The target was PTS sugar transporter subunit IIA from an unclassified Enterococcus.

Target sequence: MNKKIAIVTHGNLATGFESALKVLIGNQPDVELTAIPAYLEDNQDWKESLRDFFGTIDEEKLNIVFTDIYGGSVNQNTFVEYNEKPMTIITGINLPILMEILLTQFETVAEFTRGLAVIVENSRNQLKISKVEETEDDFFD

Starting nanobody, numbered sequentially: QVQLVESGGGLVQAEGSLRLSCLVSGDRFGFGSFGWYRQAPGKQREFVARISFTGSIAYADSVRGRFTISKDNSKKTLYLQMGSLQPEDTAVYYCRLVSGGTYWGQGTQVTVSS

The two are predicted to dock like this:
């Protein structure tokens, strides 16, 4: 399925994620991505951008909103617009969940919904203490 | 340049098993979505199984419980273990990688005789 995606965050975190995604995975032709940085002094219209996104939800696409902080004001504002639309809100995001969802071509909304809990858990597991690990393959193969 | 090469196809009796391999050659076996697709004669290519770079797995309903997808990052190889094969599983099986671009293998024929 083609995907229609917004990333909505406090400040320029949204555009930072967009920039990182372009570097890491390039432009994905099946993805329409909109970065919406909230609360910038020079962008008082972020709520209008969010409303515009909700007004352009496409029932033939996988529609997803990513937000930064669970229960924060940005996340809460997505629920003001949500009102039973055919879309999914994912919060507390990291780069791994963004990459996985953008790279994955889900066959149906039902498939996406069934798999989402595992995707979230696997993305959460990417937040870890980074250690230098000695492996048998590094020195003995 | 990324290349995908499938192997392990062949002729097998119904209820039999096969293991398909897909060697990913080229620069990086890094951040990607890896998949198996199949195309029977006169039909559209259909999804079989997928594994993400984080290890998230999905199966088509028609193969769930009979097929197992896996990957070995050190060997840059994607696998499809196929069990309890039926004549309806007869198809050309294609390996797919999405990572900055979409890449397909040339396919390997699987034929299940009754």
């Amino acid at each position: 399925m083609n995907k229609k995606i917004a990333i909505v965050t406090h400040g320029n975190l949204a555009t930072g994620f967009e920039s990182a995604l372009k570097v890491l995975i390039g432009n994905q032709p099946d993805v329409e991505l909109t970065a919406i940085p909230a609360y910038l002094e020079d962008n008082q219209d972020w709520k209008e951008s969010l409303r515009d996104f909700f007004g352009t939800i496409d029932e033939e696409k996988l529609n997803i909103v990513f937000t930064d902080i669970y229960g924060g004001s940005v996340n809460q504002n997505t629920f003001v617009e949500y009102n039973e639309k055919p879309m999914t809100i994912i919060t507390g995001i990291n780069l791994p969940i963004l990459m996985e969802i953008l790279l994955t071509q889900f066959e149906t909304v039902a498939e996406f919904t069934r798999g989402l809990a595992v995707i979230v858990e696997n993305s959460r597991n990417q937040l870890k203490i980074s250690k230098v690990e000695e492996t048998e393959d590094d020195f003995f193969d | 340049q990324v290349q995908l090469v499938e192997s392990g196809g062949g002729l097998v009796q119904a209820e039999g098993s096969l293991r398909l391999s897909c060697l990913v050659s080229g620069d990086r076996f890094g951040f990607g979505s890896f998949g198996w697709y199949r195309q029977a004669p006169g039909k559209q290519r259909e999804f079989v199984a997928r594994i993400s770079f984080t290890g998230s797995i999905a199966y088509a309903d028609s193969v769930r419980g009979r097929f197992t997808i896996s990957k070995d990052n050190s060997k840059k190889t994607l696998y499809l273990q196929m069990g309890s094969l039926q004549p309806e599983d007869t198809a050309v099986y294609y390996c797919r990688l999405v990572s900055g671009g979409t890449y397909w293998g040339q396919g390997t024929q699987v034929t299940v005789s009754s």

Every structure and binding outcome here was predicted, and nothing was measured.

## Variant 1: T54L, S56G, V98N

In the binder's CDR2, T54 and S56 hydrogen-bonded to target E100, with T54 also touching Q126 and S56 bonding to N122. CDR3's V98 rested on target L103. Together, the substitutions were a predicted improvement and became the incumbent.

L54 spread across target P96, E100, N122, S123 and Q126, while G56 made little contact. N98 bonded to target Q28 and the L103 backbone, and binder R28 reached the target's L24 backbone. Broader packing and new bonds probably outweighed those lost.

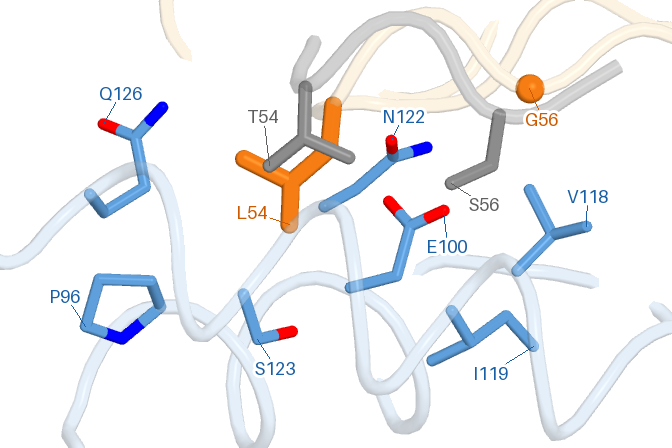
T54L and S56G near target P96, E100, N122 and Q126, with old side chains gray, new ones orange and target residues blue. These views use one predicted model apiece and draw its polar contacts as dashes; a bond that most other predictions lack is treated as absent in the text.

## Variant 2: G100R

CDR3's G100 only grazed target residues I25 through Q28. Introducing arginine gave better predicted binding and a new incumbent.

R100 packed against target L24 and I25 and bonded to the K22 and V23 backbone. Exposed carbonyls at a helix end suit a positive hydrogen-bond donor, which likely explains the gain.

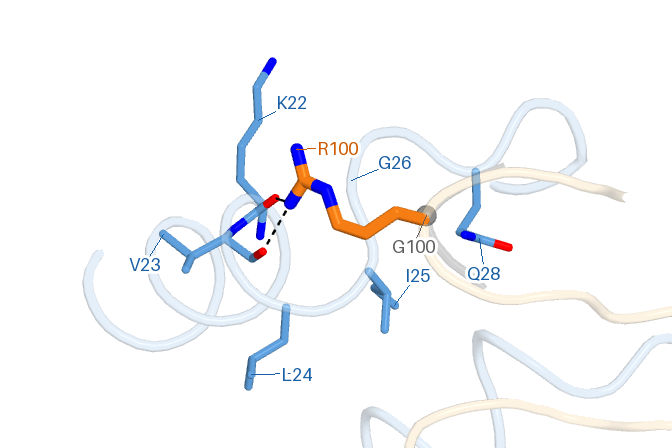
G100R beside target K22, V23, L24 and I25.

## Variant 3: G32D, L54V, R100N

CDR1's G32 brushed target L103, L54 covered the P96/Q126 patch, and R100 held the K22/V23 backbone. With these substitutions, predicted binding dropped sharply.

No reliable pose emerged. Shortening two well-connected side chains may have hurt, as may replacing the glycine.

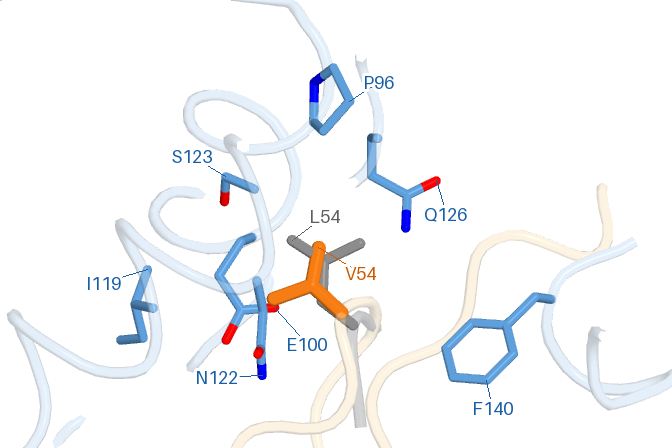
L54V near target P96, E100, N122 and Q126.

## Variant 4: G32K, R50K, G56P

Binder G32 and G56 had little contact, while CDR2's R50 engaged target T104 and Q105 and formed a salt bridge with E111. Modelled affinity fell far below the incumbent's.

K50 kept arginine's contacts and P56 reached target G115 and V118, but the pose shifted, pulling binder F53 off M99, E100 and L103. Replacing flexible glycines may have distorted the loops.

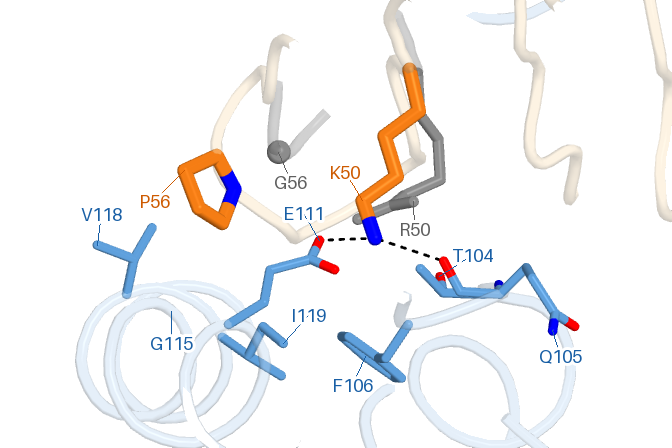
R50K and G56P near target Q105, E111, G115 and V118.

## Variant 5: R50K, S99Y, R100Y

Binder R50 paired with target E111, the backbone of CDR3's S99 bonded to target Q28, and R100 bonded to K22 and V23. The predicted effect was reduced binding.

K50 again preserved the contacts, and both tyrosines packed on target I25. However, Y100 lacked arginine's bonds to the target backbone, a plausible cost that packing did not repay.

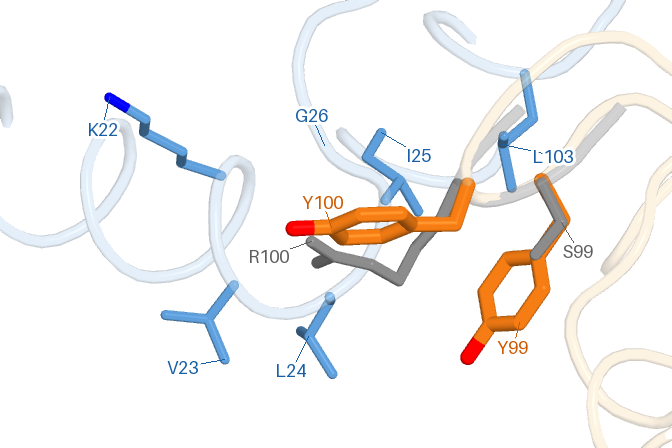
S99Y and R100Y beside target K22, V23, L24, I25 and G26.

## Variant 6: L54R, G56I, R100Y

Binder L54 covered the P96/Q126 patch, G56 skimmed target E100 and N122, and R100 held the helix end. This variant's computed binding was weaker than the incumbent's.

I56 found target V118 and I119. R54 bonded to N122 and Q126 but left P96 and S123, Y100 again lacked the backbone bonds, and binder F53 lost E100. Those losses may have masked useful packing by I56.

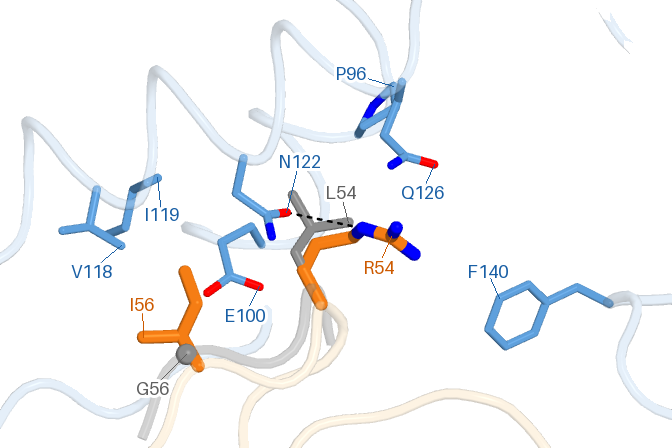
L54R and G56I near target E100, V118, I119, N122 and Q126.

## Variant 7: F31Y, L54G, R96N

CDR1's F31 lay against target M99, L54 filled its patch, and CDR3's R96 barely reached target Q105. The substitutions were a large predicted setback.

Y31 left M99, N96 had no stable contact, and G54 offered only backbone bonds to target E100 and N122. Losing leucine's packing was a likely contributor.

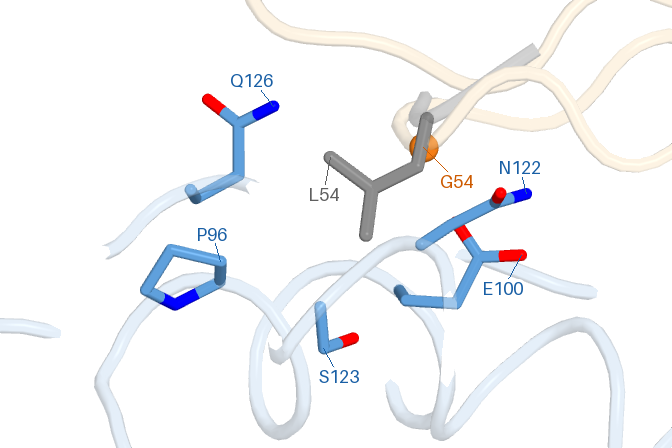
L54G near target P96, E100, N122, S123 and Q126.

## Variant 8: L54I, S99E, R100Y

Binder L54 packed around target E100, S99 bonded to Q28, and R100 bonded to K22 and V23. Changing all three brought a steep decline in predicted binding.

I54 and E99 kept their predecessors' contacts, but Y100 lacked the backbone bonds and binder F53 lost packing on target E100 and L103. Isoleucine's branching might have nudged that neighbor.

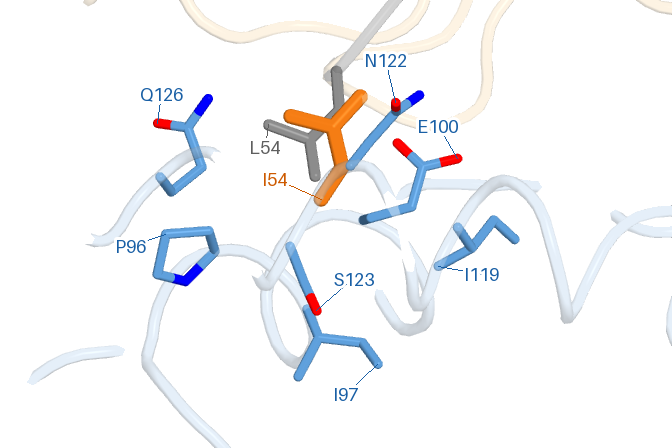
L54I among target P96, E100, N122, S123 and Q126.

## Variant 9: G32L, L54H, R96F

Binder G32 and R96 lightly touched target L103 and Q105, respectively, while L54 packed broadly. Given these substitutions, modelled binding plunged.

The pose was too uncertain for contacts to explain why, though both G32 and L54 had also changed in variant 3.

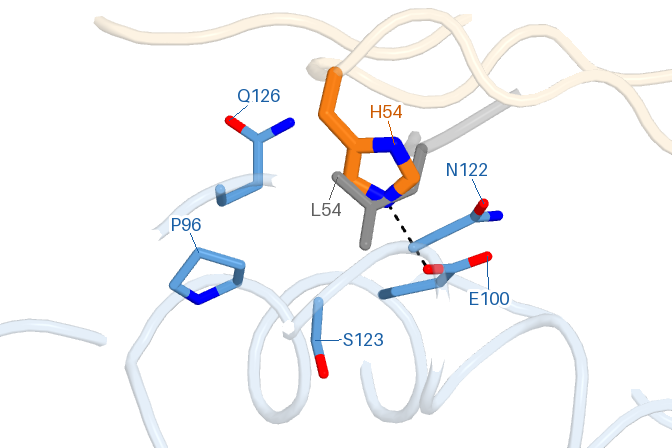
L54H near target P96, E100, N122 and Q126.

## Variant 10: R50S

Binder R50 packed on target T104, bonded to the Q105 backbone and paired with E111. With serine there, expected affinity fell heavily.

S50 made no lasting contact, and the binder's framework residue F47 lost target E107. Serine was presumably too short to reach these polar partners.

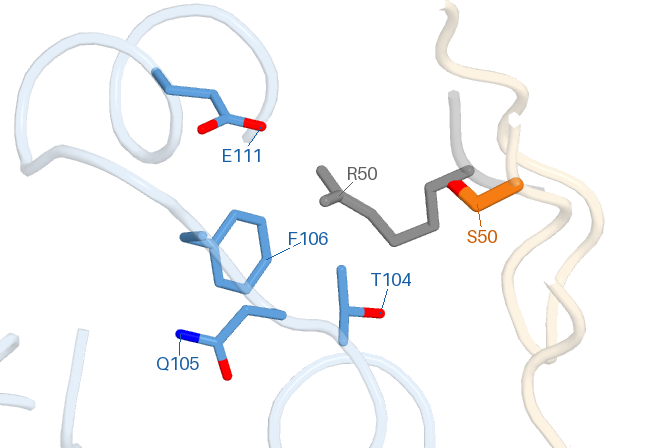
R50S near target T104, Q105 and E111.

## Variant 11: R50H, F53L, G56F

Binder R50 engaged target Q105 and E111, CDR2's F53 lay on M99, E100 and L103, and G56 hardly touched anything. Predicted binding was comparable to that of the incumbent, which stayed.

H50 hydrogen-bonded to the Q105 backbone and E111, L53 kept M99 and L103, and F56 gained target F106, G115 and I119. New hydrophobic packing may have offset the missing salt bridge.

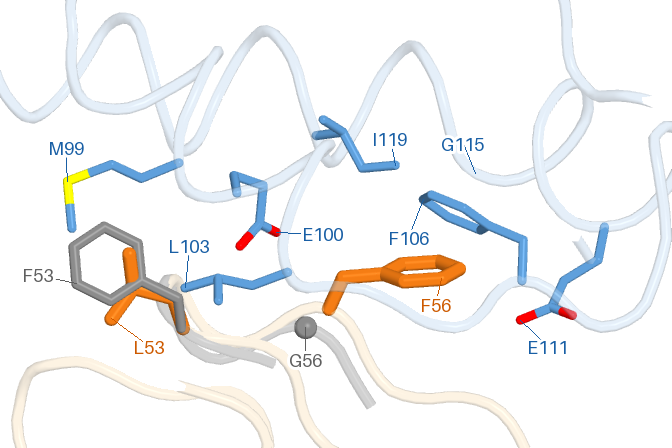
F53L and G56F near target M99, L103, F106, G115 and I119.

## Variant 12: G32R, L54W, G56D

Binder G32 sat near target L103 and G56 near E100, while L54 filled the P96/Q126 patch. This variant was predicted to bind far more weakly than the incumbent.

No dependable pose was found. Tryptophan might have crowded the patch, D56 might have repelled target E100, and G32 had again been replaced.

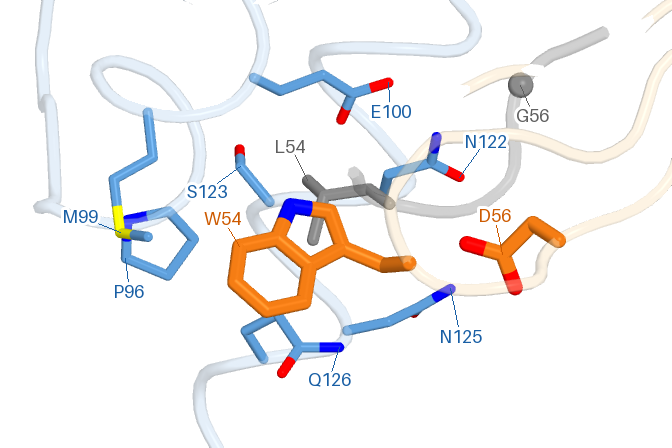
L54W and G56D near target P96, E100, N122 and Q126.

## Variant 13: F31L, F34L, G56I

In CDR1, F31 touched target M99 and F34 had no steady contact. CDR2's G56 merely skimmed the surface. These substitutions improved predicted binding and became the incumbent.

I56 packed on target V118 and I119, as in variant 6, but now with binder L54 and R100 retained. That hydrophobic match was a plausible reason, since L31 barely reached the target and L34 stayed clear, though either could have helped indirectly.

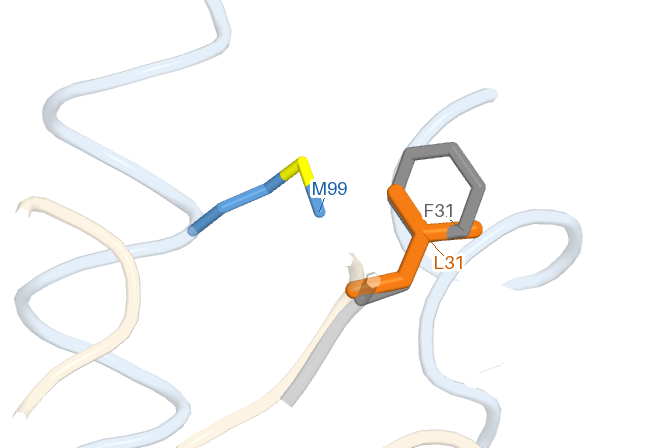
F31L beside target M99.

## Variant 14: S52G, I56V, R100P

CDR2's S52 bonded to target E100, I56 packed on V118 and I119, and R100 held the K22/V23 backbone. Changing them produced a large decline in computed binding.

V56 kept its hydrophobic partners, but G52 and P100 lost their predecessors' hydrogen bonds, and binder R28 released target L24. Those missing donors probably mattered.

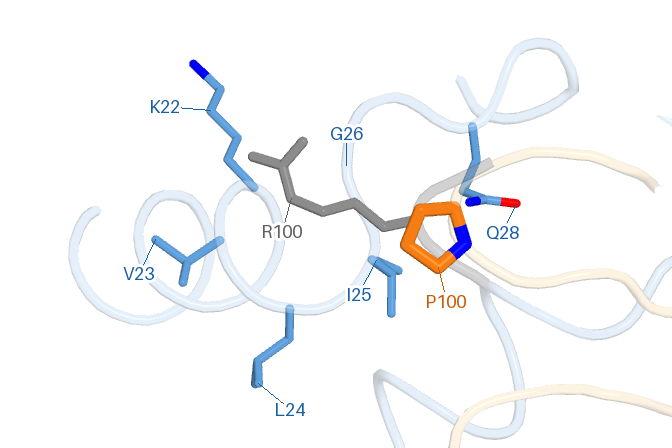
R100P beside target K22, V23, L24 and I25.

## Variant 15: G32I, F53L, G101L

Binder G32 grazed target L103, F53 packed on M99, E100 and L103, and CDR3's G101 brushed I25. Predicted binding dropped far below the incumbent's.

L53 kept phenylalanine's contacts, I32 touched target F139, L101 found no stable partner, and binder R28 lost L24. Added bulk at the glycines may have disturbed the loops.

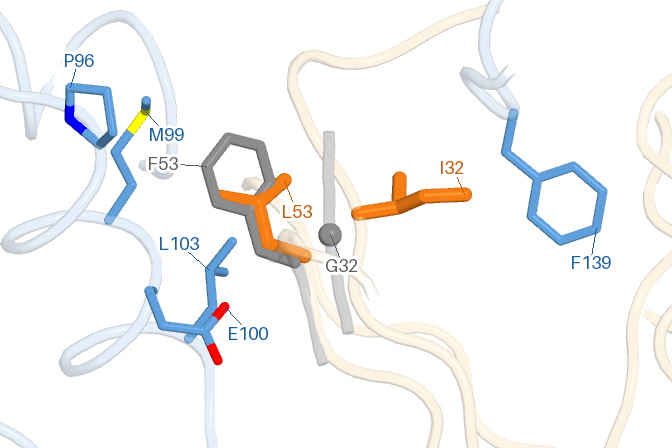
F53L and G32I near target M99, E100, L103 and F139.

## What the predictions favor

The best design was variant 13, carrying F31L, F34L, T54L, S56I, V98N and G100R. Its modelled interface was confident, and its predicted binding was far better than the starting nanobody's.

Final sequence: QVQLVESGGGLVQAEGSLRLSCLVSGDRFGLGSLGWYRQAPGKQREFVARISFLGIIAYADSVRGRFTISKDNSKKTLYLQMGSLQPEDTAVYYCRLNSRGTYWGQGTQVTVSS

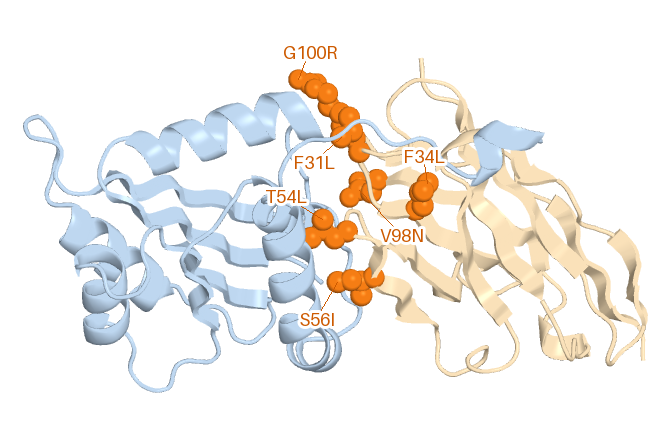
The final complex, with the target pale blue, the binder pale orange and side chains that differ from the start as orange spheres.

The predictions favored a hydrophobic CDR2 surface: binder F53 on target M99 and L103, L54 across the P96/Q126 patch, and I56 on V118 and I119. Binder S52 and the loop's backbone supplied hydrogen bonds to target E100.

Around that core, they favored hydrogen-bond donors with enough reach: binder R50 for target Q105 and E111, N98 for Q28 and L103, and R100 for the K22/V23 backbone. Only the arginines at 50 and 100 were tested by single substitutions.

They argued against serine at binder position 50 and against replacing G32, L54 or R100. Every variant that replaced one of those three fared worse, although each carried other substitutions that could share the blame.